# Swapping side chains on a minibinder for an Mth938-like protein

The starting design is a 72-residue minibinder that rests two of its helices against a bacterial Mth938-like domain-containing protein. All structures and binding effects described here come from computation rather than measurement.

Target: MKAKPPETPPGPVEAYDFGHITIHRRTYTSDVLVFPDGQVQSNWWRLEGHRLGLEDLADLLSRRPETIVVGTGSAGCMQLDPELPRRLAEMNVKIIAEPTAVAVATFNREFRTGRTGAAFHLTC

Starting design: QERRAEERDFFRFFRRAFERYGSKMSPEKFERRMLDQLDAMFAQNPDYFSPAEREELRREFLRLFEELYRQQ

Predicted complex (target, then binder):
């Protein structure tokens, strides 16, 4: 019996697998940002490929989210700068960082209940 | 046309990436990352770009890249 795929609760993200994310019936193959209004920015880069710093979230932060959900890759390999959660908390922004398959489910739940943005790394 | 939209999106991304990161990584690293991005676009749209069109776009990118870093 093959394992059942993870359930994705209702929300902007319709599907995710390694290297592919479907949002509002469009599939992206680059890393993406999802803004609190549901708009998607493709080709999200970071200064360091497997590291997340405050500057890498500038576009999301300009939209004044209450919560940012970060997908850290299919294997969860992306690392947050150690000071990032504290710096975000000083701005009244909660960060939730999880492997991307889990993060998409979390984002869909959080999106329903507040101003929630996301940053999704799609690969390893 | 889808080809033209993909080209426009790539060069818009290039300008944004240069503004945010161009002074924070070496020109060589930035160039490599942008060429990898361009190659990913070709791979994602294999029927949109002939080999000649891919070469033309690589040359256009490299010309603009050198112009931007010359002006710094």
């Amino acid at each position: 019996m093959k394992a059942k795929p993870p359930e994705t609760p209702p929300g902007p993200v319709e599907a995710y697998d390694f290297g592919h994310i479907t949002i509002h019936r469009r599939t992206y193959t680059s890393d993406v940002l999802v803004f609190p209004d549901g708009q998607v920015q493709s080709n999200w880069w970071r200064l360091e490929g497997h590291r997340l710093g405050l500057e890498d979230l500038a576009d999301l932060l300009s939209r004044r989210p209450e919560t940012i959900v970060v997908g850290t890759g299919s294997a969860g390999c992306m690392q947050l700068d150690p000071e990032l959660p504290r710096r975000l908390a000083e701005m009244n922004v909660k960060i939730i960082a999880e492997p991307t398959a889990v993060a998409v489910a979390t984002f869909n739940r959080e999106f329903r209940t507040g101003r929630t943005g996301a940053a999704f790394h799609l690969t390893c | 046309q889808e080809r033209r939209a993909e080209e426009r999106d790539f060069f818009r991304f290039f300008r944004r990436a240069f503004e945010r990161y161009g002074s924070k990584m070496s020109p060589e690293k930035f160039e490599r990352r942008m060429l990898d991005q361009l190659d990913a676009m070709f791979a994602q749209n294999p029927d949109y770009f002939s080999p000649a069109e891919r070469e033309e776009l690589r040359r256009e990118f490299l010309r603009l890249f050198e112009e931007l870093y010359r002006q710094q």

The binder's Phe13, Ala17 and Tyr21 in helix 1, and Phe30, Arg33, Met34 and Gln37 in helix 2, gather around Trp45 in a target loop. To one side, the binder's Arg20 and Lys24 form salt bridges with Asp59 and Glu55 on a target helix. To the other, its Gln44 hydrogen-bonds to the target's Thr29.

Each candidate swaps one or more binder residues and is compared with the working design, the best one up to that point.

1. What does Asp47Glu do in a binder loop? Prediction: the candidate ranks about level with the starting design. The swap keeps the negative charge and lengthens the side chain by one carbon, but neither residue makes steady contact with the target. Asp47 stays.

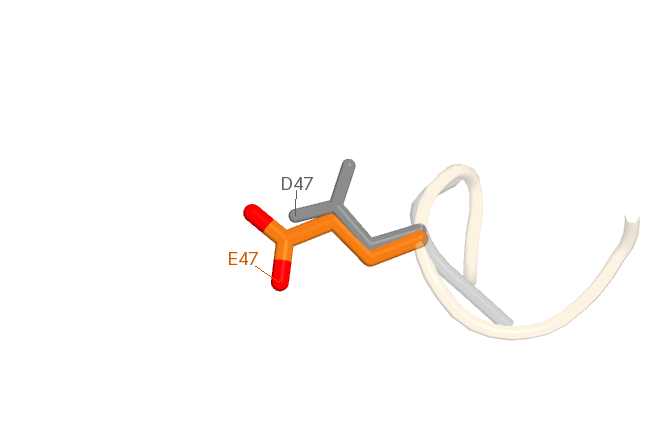
Asp47Glu, with the old binder laid onto the new pose and no target residue near enough to draw; close-ups show the old side chain in gray, the new one in orange and target residues in blue. Each close-up shows one of several predicted models, with close polar atoms joined by dashes; only those that persist from model to model count as bonds in the text.

2. How does Gln44Glu fare in helix 2? Prediction: the score hardly moves. Glutamine hydrogen-bonds to the target's Thr29, while glutamate, similar in shape but charged, only grazes it. That bond seems to count for little here, and the swap is not kept.

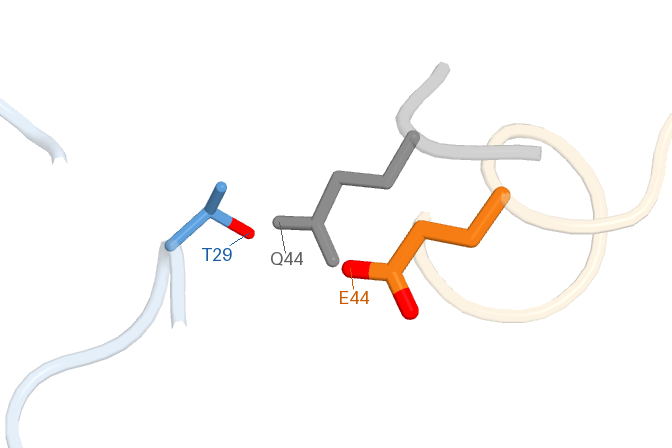
Gln44Glu beside the target's Thr29.

3. What happens with Ala40Asn, also in helix 2? Prediction: the ranking is essentially unchanged. Asparagine offers an amide for hydrogen bonding, but like alanine it finds no steady partner on the target. The starting design remains the working design.

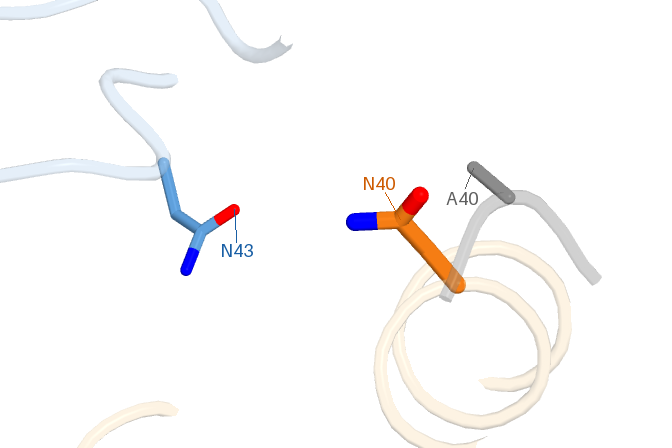
Ala40Asn near the target's Asn43.

4. What comes of Arg33Phe in helix 2? Prediction: this candidate ranks far lower and is dropped. Arg33 lies against the target's Trp45 and hydrogen-bonds to the backbone of Arg46 and Leu47. With phenylalanine, the binder has no reliable modelled pose. A phenyl ring can pack on tryptophan but cannot donate those bonds, which may explain the loss.

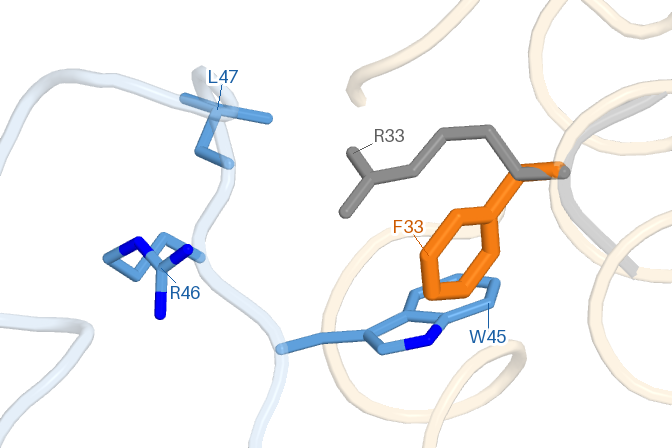
Arg33Phe laid onto the earlier design's pose, with the target's Trp45, Arg46 and Leu47.

5. How does Tyr21Val play out in helix 1? Prediction: it is far inferior by the score. Tyr21 packs against the target's Trp45, Arg46 and Leu47, and hydrogen-bonds to Asp56 and the Trp45 backbone. The valine variant cannot be placed with confidence, probably because this short side chain has neither the ring's reach nor its hydroxyl. Tyr21 stays.

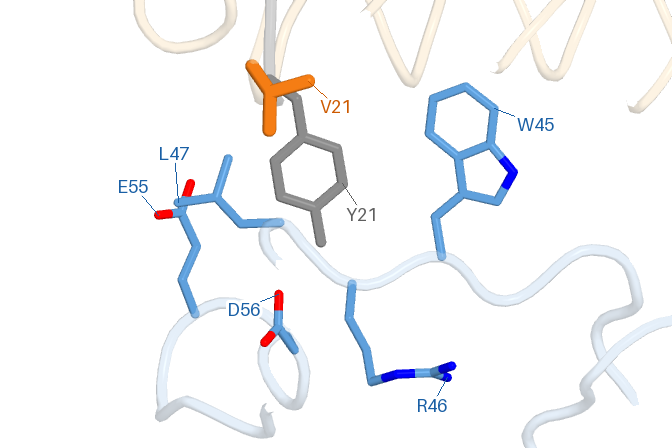
Tyr21Val laid onto the earlier design's pose, with the target's Trp45, Arg46, Leu47, Glu55 and Asp56.

6. And Arg33Met? Prediction: the candidate ranks far below the working design, with no dependable pose. Methionine is long and flexible like arginine, but lacks the charged tip that bonds to the backbone of the target's Arg46 and Leu47. Together with the phenylalanine result, this suggests that nonpolar packing on Trp45 is not enough. Arg33 is retained.

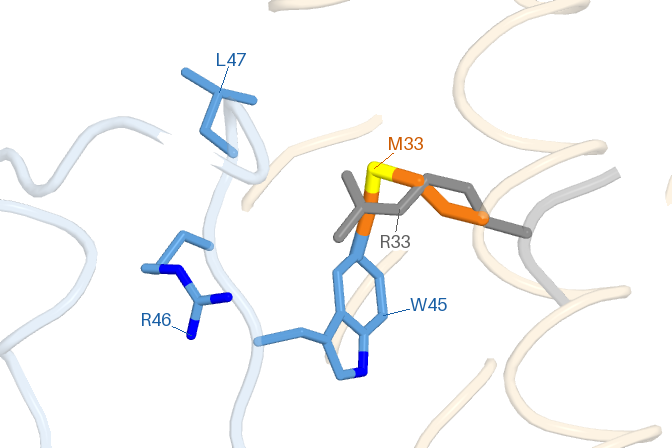
Arg33Met with the target's Trp45, Arg46 and Leu47.

7. What follows from Phe13Tyr + Arg20Lys + Arg33Gln? Prediction: the trio is far inferior by the score and is set aside. The original residues pack on the target's Asn43 and Trp45, pair with Asp59, and bond to the loop backbone, respectively. The swaps add a hydroxyl, shorten a positive side chain and remove a charge, leaving the pose uncertain. Losing Arg33 is a plausible cause, but the effects cannot be separated.

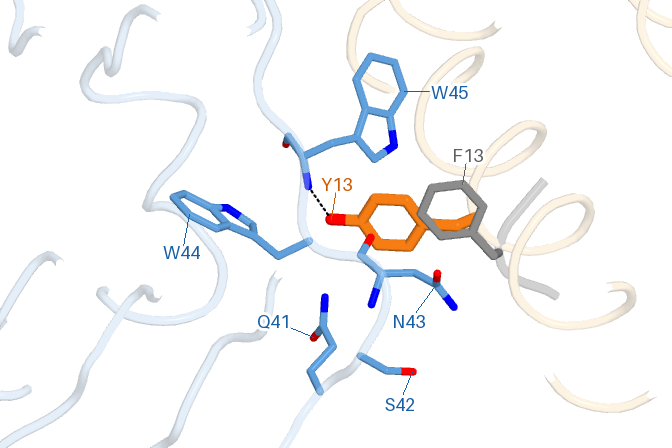
Phe13Tyr with the target's Gln41, Ser42, Asn43, Trp44 and Trp45.

8. Where does Arg20Tyr land? Prediction: it ranks much lower. From helix 1, Arg20 forms a salt bridge with the target's Asp59; with tyrosine, no trustworthy pose emerges. A neutral ring is probably a poor substitute for a flexible positive side chain facing this acidic helix, and arginine stays.

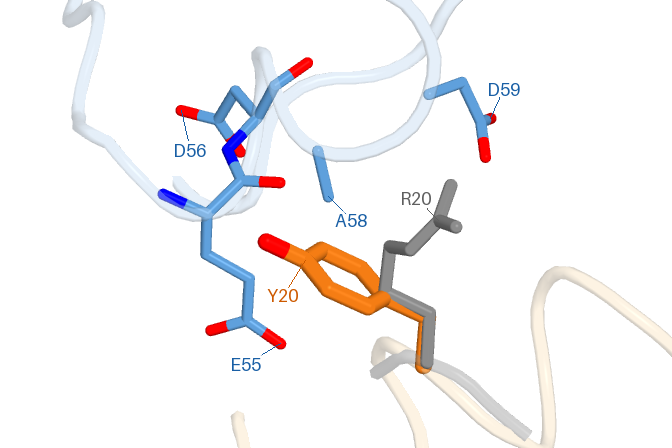
Arg20Tyr laid onto the earlier design's pose, with the target's Glu55, Asp56, Ala58 and Asp59.

9. What about Phe13Ile in helix 1? Prediction: the candidate is inferior by the score and is not kept. Phe13 packs on the target's Asn43 and Trp45, whereas the isoleucine variant has no clear placement. Isoleucine is still hydrophobic, so its shape, branched close to the backbone, may be the difficulty.

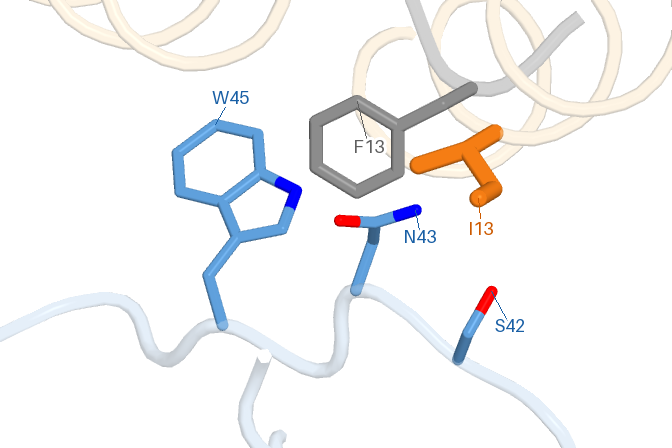
Phe13Ile with the target's Ser42, Asn43 and Trp45.

10. How does helix 2 respond to Met34Val + Gln37Ser + Gln44Glu? Prediction: the combination ranks higher and becomes the working design. Val34 packs on the target's Trp45 as methionine did. Ser37 keeps hydrogen bonds to Asn43 and Trp45 and adds packing on Asn43. Where Gln44 bonded to Thr29, Glu44 packs on the target's Tyr28 and hydrogen-bonds to Ser30 and the backbone of Thr29 and Ser30. The binder's Glu6 also gains a salt bridge with the target's Arg26. Since Gln44Glu alone made little difference, the smaller side chains at 34 and 37 may let the helix settle so that glutamate finds its partners. No single swap can take the credit.

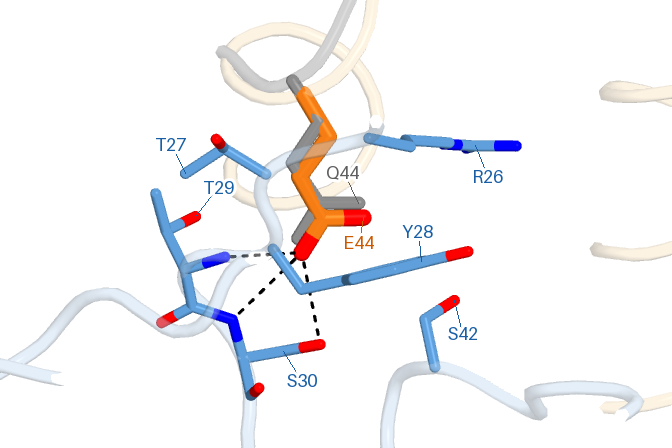
Gln44Glu, with the old binder laid onto the new pose, beside the target's Arg26, Thr27, Tyr28, Thr29, Ser30 and Ser42.

11. What does Phe14Met do in helix 1? Prediction: it is superior by the score and is carried forward. Phe14 has no steady contact with the target, but Met14 packs against Trp45. The flexible chain can probably bend toward the tryptophan in a way the rigid ring cannot, adding to its nonpolar cover.

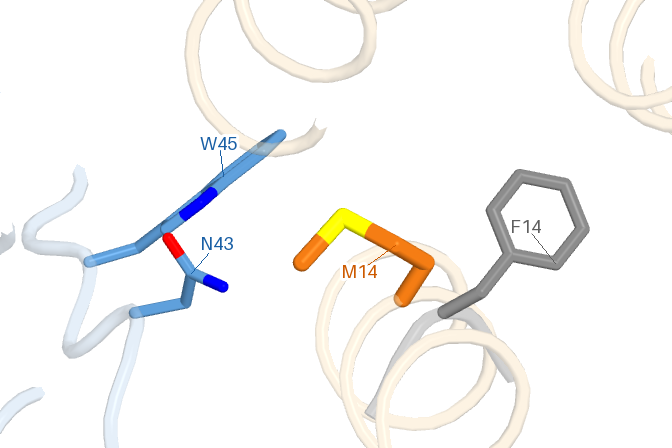
Phe14Met with the target's Asn43 and Trp45.

12. What is the effect of Arg16Gln + Met25Lys + Arg33Ser? Prediction: the candidate ranks far lower, has no convincing pose and is discarded. In the working design, Arg16 pairs with the target's Asp59, Met25 brushes Leu47 from a binder loop, and Arg33 holds the Trp45 loop. Glutamine cannot form that salt bridge, and serine is much shorter than arginine. The result fits the earlier losses at position 33, though any of these swaps could contribute.

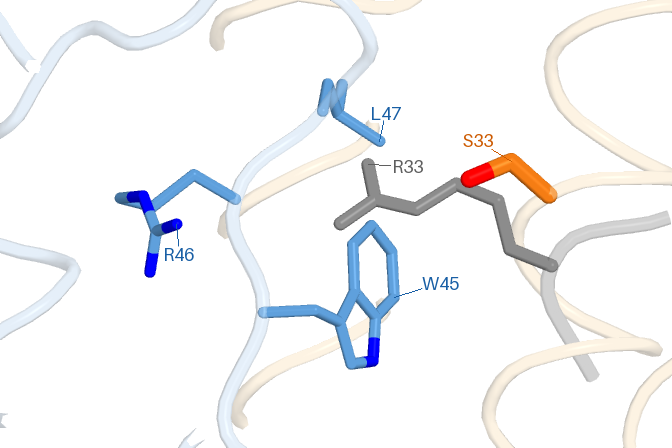
Arg33Ser with the target's Trp45, Arg46 and Leu47.

13. How does Phe13Leu compare? Prediction: leucine ranks higher and joins the working design. By this stage Phe13 packs on the target's Gln41, and Leu13 does the same, so the contacts do not explain the gain. Leucine branches farther from the backbone than isoleucine and generally suits helices better, but isoleucine was tried in a different design, which weakens the comparison.

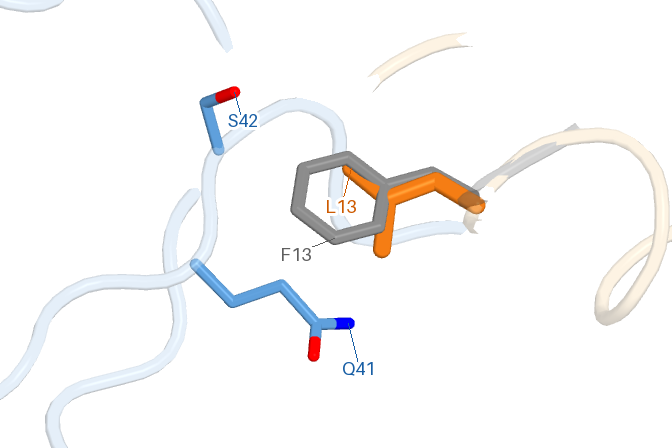
Phe13Leu with the target's Gln41 and Ser42.

14. What do Ala17Asn + Lys24Arg + Ala40Asn do together? Prediction: the score is about the same, so none is adopted. Asn17 packs on the target's Trp45 as alanine did, and Arg24 repeats lysine's packing on Leu47 and salt bridge with Glu55. Ala40 only skims the target, while Asn40 packs on Ser30 and hydrogen-bonds to Asn43. The binder's Leu13, Arg16 and Glu44 also gain contacts with the target's Asn43, Gln41 and Ser42, respectively, to no net benefit.

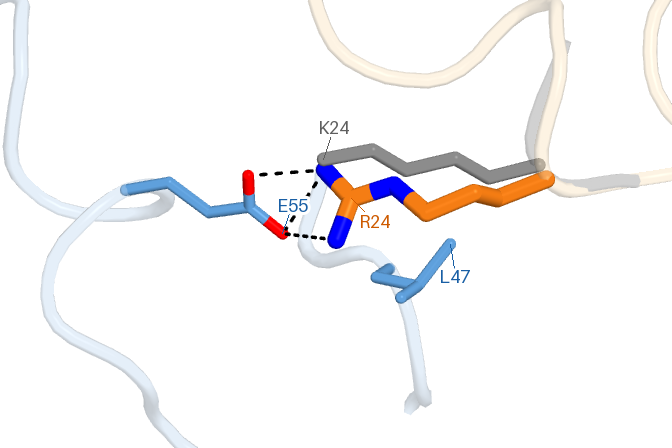
Lys24Arg with the target's Leu47 and Glu55.

15. What does Ala40Asn do alone in the current working design? Prediction: once again it ranks about level. Alanine lightly touches the target's Thr29, Ser30 and Asn43; asparagine packs on Ser30 and hydrogen-bonds to Asn43. The new bond may only repay the cost of taking the amide out of water. Ala40 stays.

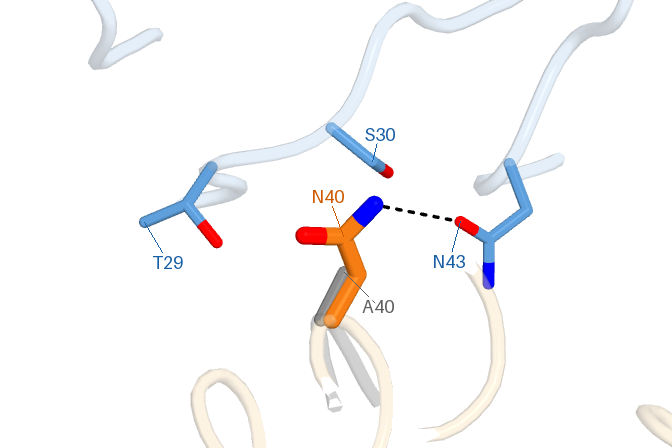
Ala40Asn with the target's Thr29, Ser30 and Asn43.

16. How does Leu13Asp + Val34Ile + Ala43Glu turn out? Prediction: this set is inferior by the score and is not kept. Asp13 trades leucine's packing on the target's Gln41 for hydrogen bonds to Ser42 and Asn43 and packing on Asn43. Ile34 only grazes Trp45, which valine packed against, while Glu43 packs on Thr29, which alanine hardly reached. The binder's Met14, Arg16 and Ala40 gain contacts, but its Glu6 loses the salt bridge to Arg26, Lys24 leaves Leu47, and Ser37 loses its backbone bond to Asn43. The fit seems to shift unfavorably, though no one swap can be blamed.

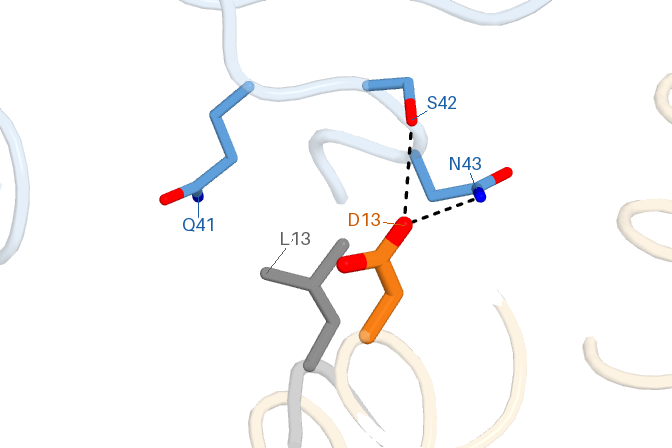
Leu13Asp with the target's Gln41, Ser42 and Asn43.

17. What does Met41Leu change in helix 2? Prediction: there is no appreciable change in rank. Both hydrophobic side chains make only glancing contact with the target's Asn43, so the interface probably has little reason to prefer either. Met41 stays.

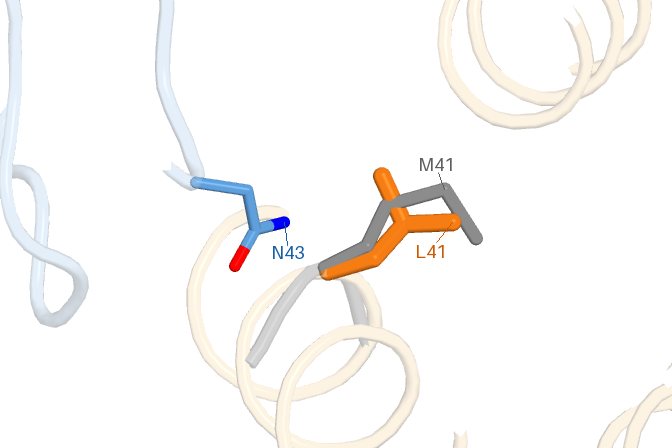
Met41Leu near the target's Asn43.

The best design overall is candidate 13, which carries Phe13Leu + Phe14Met + Met34Val + Gln37Ser + Gln44Glu. It ranks far higher than the starting design, and its interface is predicted with confidence.

Final design: QERRAEERDFFRLMRRAFERYGSKMSPEKFERRVLDSLDAMFAENPDYFSPAEREELRREFLRLFEELYRQQ

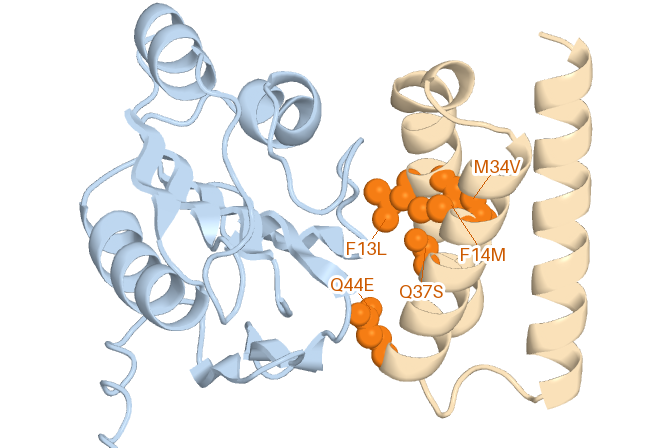
The whole final complex, with the target in pale blue, the binder in pale orange and the side chains that differ from the start as orange spheres.

What does this target want from a binder? The predictions favor enclosing its Trp45 while hydrogen-bonding to the loop around it. The binder's Met14, Ala17, Phe30 and Val34 supply nonpolar packing, with flexible methionine preferred to phenylalanine at 14. Tyr21 and Arg33 both pack on the tryptophan and bond to the loop backbone, and every candidate that replaces either ranks far lower.

Facing the target's Glu55 and Asp59, the predictions favor positive side chains at binder positions 16, 20 and 24, although only position 20 is tested alone. Leucine is preferred at 13, against the target's Gln41. A small polar Ser37 and an acidic Glu44, adopted together with Val34, engage the target's Asn43 and its Tyr28 to Ser30 stretch, while the binder's Glu6 and Asn45 meet the target's Arg26.

The swaps tried at binder positions 40, 41 and 47 make little predicted difference, even when they add a hydrogen bond. The predictions argue for avoiding isoleucine at 13, a neutral ring at 20, a short nonpolar residue at 21, and any side chain at 33 that gives up arginine's bonds to the target backbone.